Researcher: The target is polyhydroxyalkanoic acid synthase from Alphaproteobacteria, possibly a single domain of it: MGSPISVDLPHKLGAAEARRRIQNGIGGLDRHLPAGARAEHHWSGERMNLKVVALGQEVSATIDVEETYVRVQVQLPPFLSFFGSTIEGLLRRHGTELLEDRSGGRRSG

The starting design is a 74-residue minibinder: SELEELERGLEEMIRYFEERGEQPELAEFAKATRDAIREVLENPPGPEDSFFTAFALGITASPLLYAWWRKLNQ

Where does it sit?

Modeller: Its third helix lays F51, F52, F55 and I59 in a hydrophobic groove between the target's helices and strands. The first two helices touch the margins. All structures and changes in binding here are computational predictions, unconfirmed by measurement.

Researcher: What does the first trial, E2→L + T53→I, do?

Modeller: It is predicted to weaken binding. Leucine gives up the salt bridge to target R93 and contact with T86, while isoleucine simply keeps touching target H32. The lost charge pair may be the cost. The starting design remains the parent, the best so far, on which each trial builds.

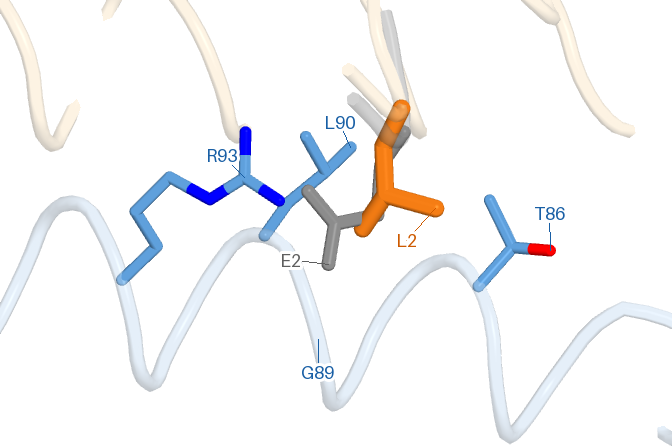
E2→L is shown with the old side chain gray, the new one orange, and target T86, G89, L90 and R93 blue. Here and below, any dashes link polar atoms that lie close in one sampled model; the discussion ignores those that don't recur across predictions.

Researcher: And E48→L + F51→E?

Modeller: The modelled interaction gets much weaker, and the binder cannot be placed reliably. In the parent, E48 pairs with target R20, and F51 nestles against target L91, H94, G95 and L98. Burying a charge there is probably costly, though either substitution could contribute.

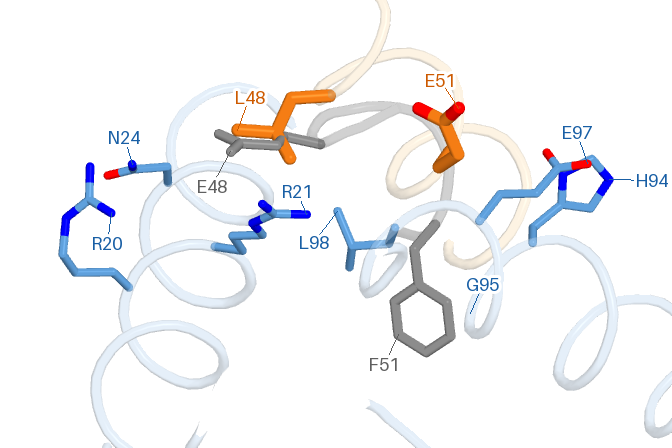
E48→L + F51→E appear with target R20, R21, H94 and L98.

Researcher: What about F29→M + A54→W?

Modeller: That is expected to hurt. Binder F29 covers the target's P34–G36 loop, A54 and L55; methionine retains only L55. Tryptophan adds target I87, L90 and L91, but the binder's first helix loses contacts nearby, perhaps through crowding.

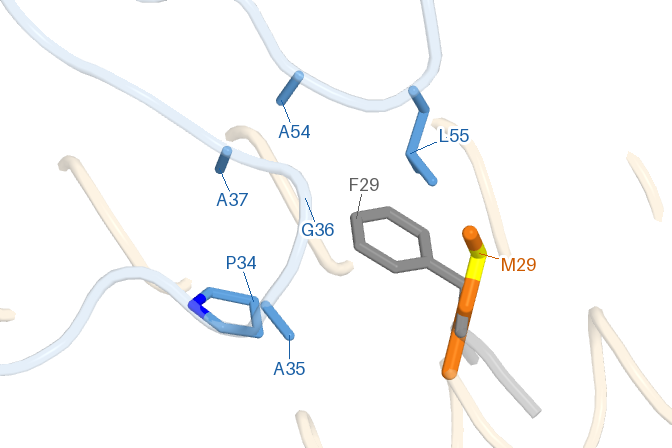
F29→M is shown beside target P34, G36, A54 and L55.

Researcher: A36→T + P47→D?

Modeller: Predicted binding weakens. Threonine sits more firmly against target H32, but aspartate only grazes target L98, and neighbouring binder E48 loses its contacts with target R21 and N24. Removing proline may unsettle the start of helix 3.

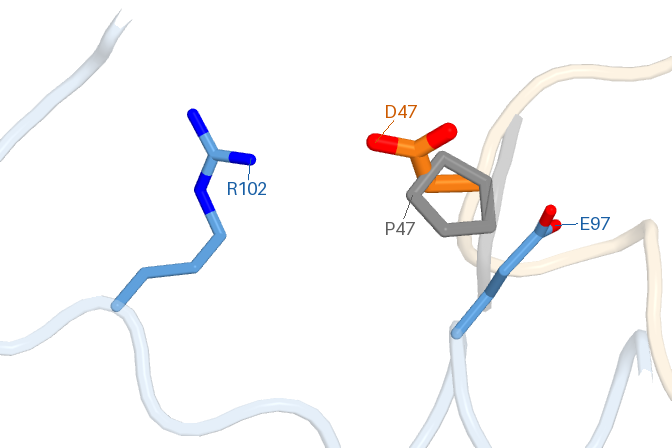
P47→D is drawn with target E97 and R102.

Researcher: How does Y66→F + K71→Y fare?

Modeller: Predicted binding is essentially unchanged, so the parent stays. Phenylalanine keeps target F79 and F82 and adds F83, suggesting the hydroxyl is dispensable. Neither side chain at binder position 71 makes a lasting contact.

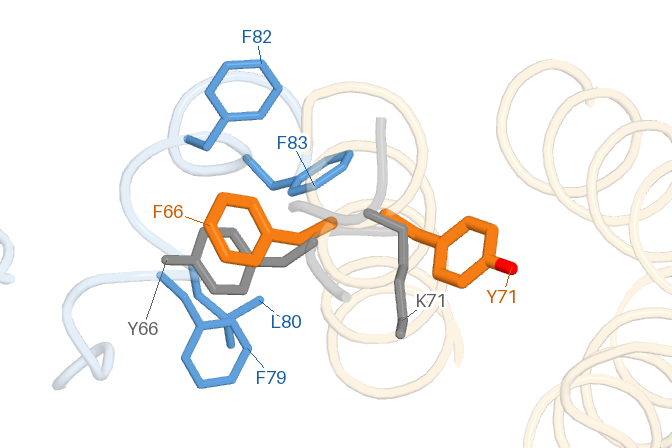
Y66→F + K71→Y are shown with target F79, L80, F82 and F83.

Researcher: And T53→V + W69→R?

Modeller: This is expected to help, and becomes the parent. Valine swaps threonine's hydroxyl for a methyl, keeping target H32 and adding L29, which plausibly suits the greasy groove. Arginine touches target F82 as tryptophan did. The two effects cannot be separated.

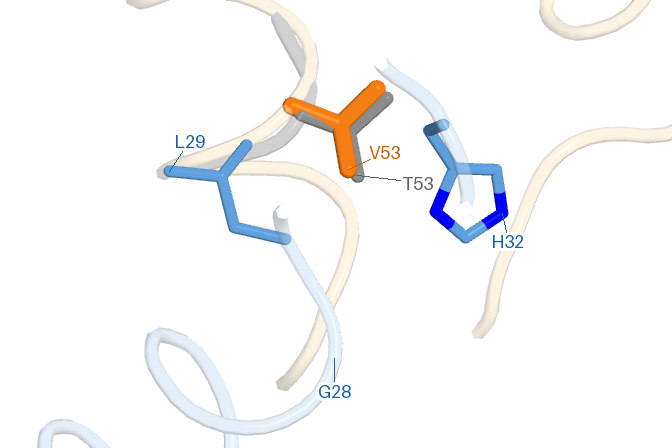
T53→V appears beside target G28, L29 and H32.

Researcher: What follows from A32→I + F51→H?

Modeller: Binding is predicted to weaken sharply, with no dependable bound arrangement. Binder A32 only brushes target P34 in the parent, whereas F51 lies against target L91 and L98. Histidine may be too polar for that spot.

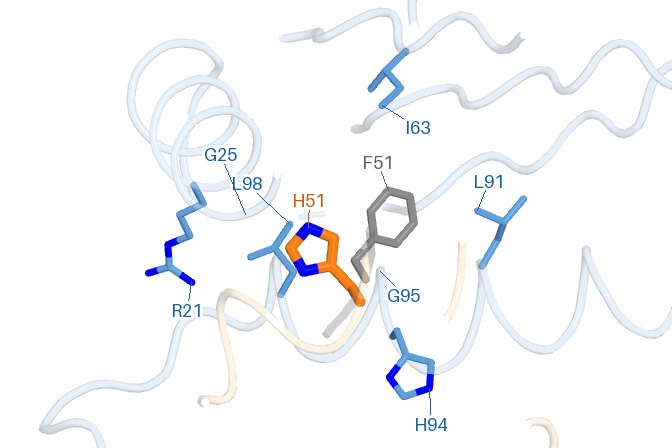
F51→H is drawn with target L91, H94, G95 and L98.

Researcher: I59→L + L64→F?

Modeller: The modelled interaction gets weaker. Leucine keeps target V52 and V59 but loses I87, while phenylalanine reaches only the same target L55. Side-chain shape seems to matter even when hydrophobicity is preserved.

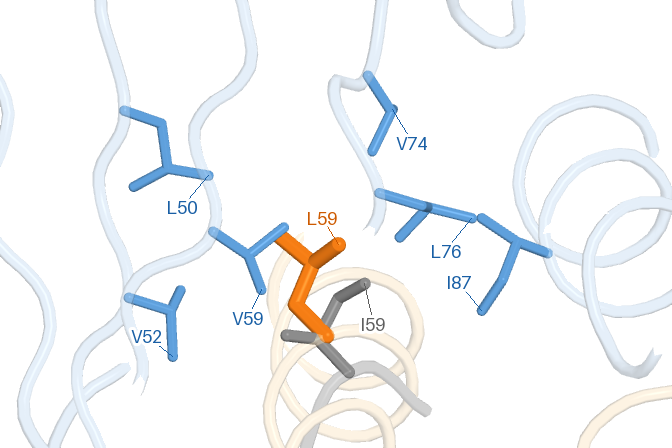
I59→L is shown among target V52, V59 and I87.

Researcher: What about L26→M + F52→Y?

Modeller: The pair is expected to hurt badly. Methionine lets go of target L55. Tyrosine keeps most of phenylalanine's pocket and hydrogen-bonds to the target's I22 backbone, but loses M48. That bond may not repay burying a hydroxyl.

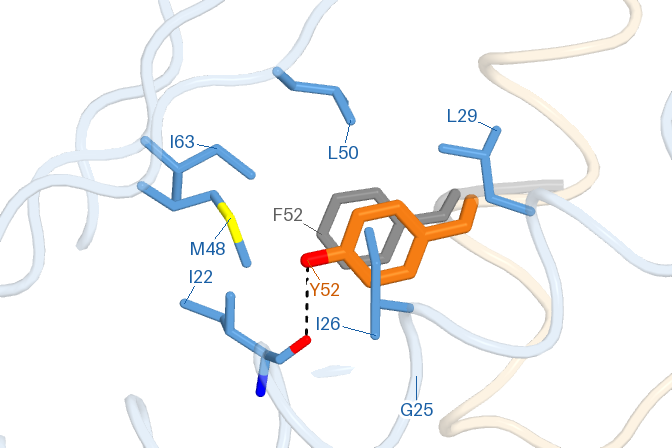
F52→Y appears with target I22, I26, L29 and M48.

Researcher: And F55→I + I59→Y?

Modeller: Predicted binding falls steeply. Binder F55 reaches target L50, V52, A61 and V74 on the strands; isoleucine touches only the target's helical L90 and L91. Tyrosine adds target V74, but apparently cannot replace the deeply seated ring.

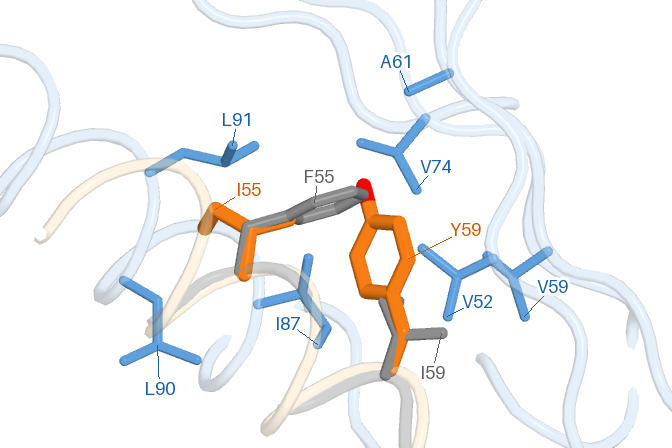
F55→I + I59→Y are drawn with target V52, A61, V74 and L91.

Researcher: How about A36→L + E48→I?

Modeller: The modelled interaction gets far weaker. Leucine gains packing along target H32–P34, while isoleucine stays against target R21 and L98 but forfeits the R20 salt bridge and N24 hydrogen bond. This rim may prefer a charged side chain.

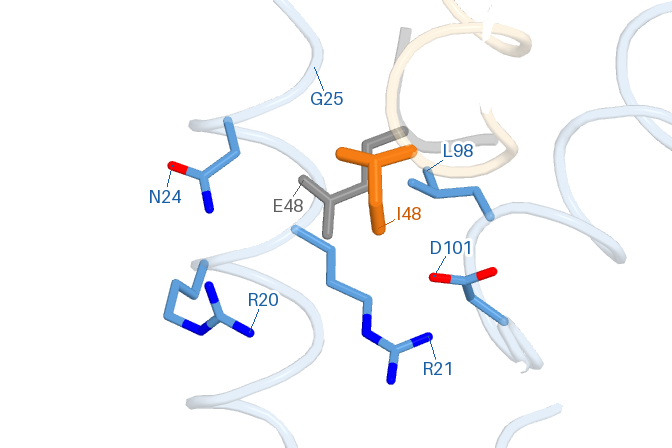
E48→I is shown with target R20, R21, N24 and L98.

Researcher: F52→M + S62→W?

Modeller: This is predicted to weaken binding greatly. Methionine retains only target G25, I26 and L29 from the pocket. Tryptophan spreads beyond target F83 to L76, G84 and I87, yet binder L26 and E48 lose contacts, so its bulk may shift the binder.

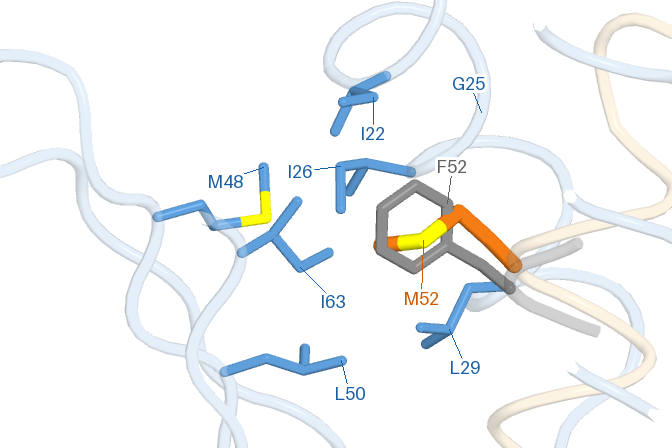
F52→M appears among target G25, I26, L29 and L50.

Researcher: What does E48→Q + F52→A do?

Modeller: It is expected to hurt severely. Glutamine loses the pairing with target R20 and merely skims the rim. Alanine reaches only target L29, probably leaving the pocket underfilled.

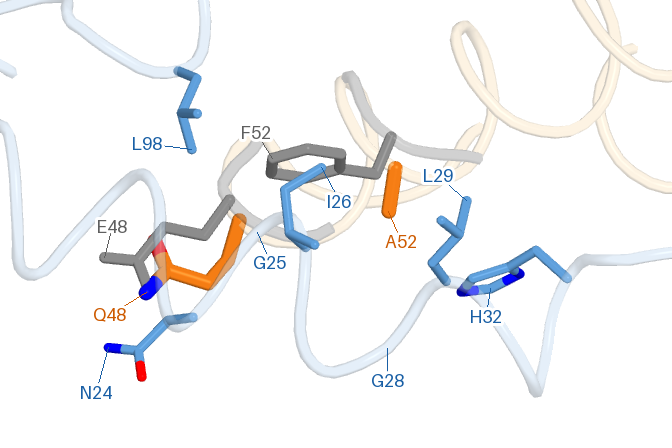
E48→Q + F52→A are shown with target N24, I26, L29 and L98.

Researcher: And F52→L + Y66→H?

Modeller: The modelled interaction gets much stronger, and both substitutions carry forward. Histidine keeps touching target F79 and adds a hydrogen bond to its backbone. Leucine holds only target G25, I26 and L29, just as methionine did, and binder E48 loses its salt bridge. Leucine's branched shape may fit better, but the contacts do not explain so large a gain.

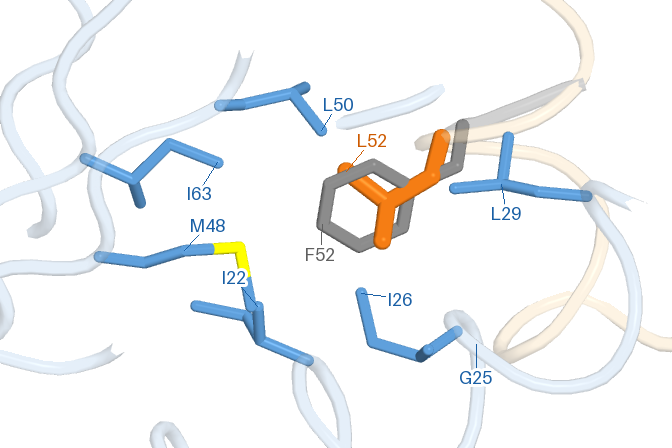
F52→L is drawn among target G25, I26, L29 and L50.

Researcher: L6→I + A36→S?

Modeller: Little change in binding is predicted, and neither is kept. Isoleucine adds target F83 to the existing T86 contact, and serine turns a glancing touch on target H32 into a backbone hydrogen bond. Such peripheral gains may be worth little.

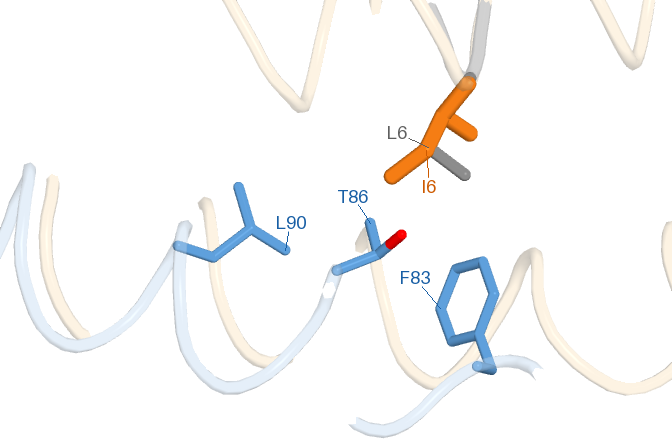
L6→I appears beside target F83, T86 and L90.

Researcher: What about D49→E + P63→L?

Modeller: It is predicted to strengthen binding, giving a new parent. Where aspartate grazed target N24 and G25, the longer glutamate forms a salt bridge with R31. Leucine keeps target L80 and trades L55 for A54, Q57 and F79; replacing proline may also steady the helix. Either substitution could account for the gain.

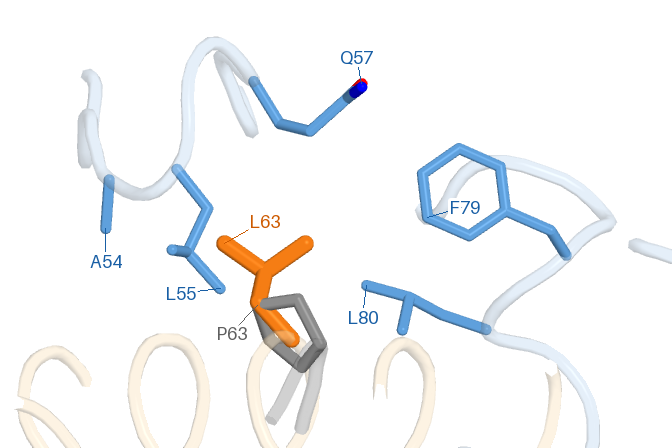
P63→L is shown with target A54, L55, Q57, F79 and L80.

Researcher: And S50→A + H66→F?

Modeller: The modelled interaction stays about level, so the parent stands. Hydrogen bonds to target H94 and the F79 backbone disappear, although phenylalanine still rests on F79. Neither bond appears essential.

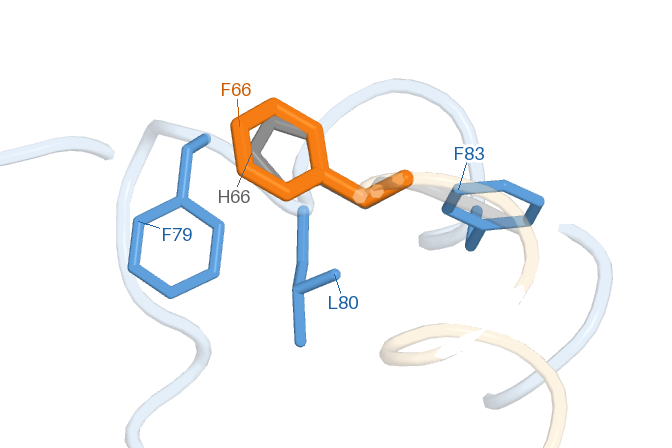
H66→F is drawn beside target F79, L80 and F83.

Researcher: Which design comes out best overall?

Modeller: The one carrying D49→E + F52→L + T53→V + P63→L + Y66→H + W69→R, predicted to bind much more strongly than the start: SELEELERGLEEMIRYFEERGEQPELAEFAKATRDAIREVLENPPGPEESFLVAFALGITASLLLHAWRRKLNQ

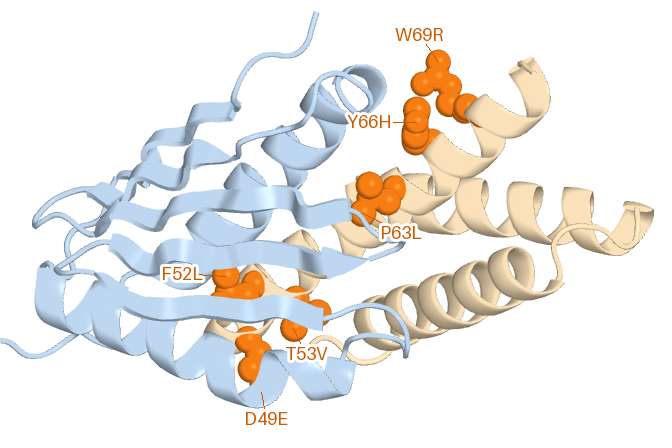
The final complex shows the target in pale blue and the binder in pale orange, with changed side chains as orange spheres.

Researcher: What does this target want from a binder?

Modeller: The predictions favor a hydrophobic helix face with phenylalanines at binder positions 51 and 55, branched aliphatic residues at 52, 53 and 59, and leucine at 63. Around it, they favor binder F29 over the target's P34 loop, a ring at 66 against target F79, and glutamates at 2, 48 and 49, near target R93, N24 and R31 respectively.

They disfavor polar residues at binder position 51, alanine or tyrosine at 52, a smaller side chain at 55, uncharged replacements at 48, and tryptophan at 54 or 62. Every substitution comes paired with another, so each single-position preference is an inference.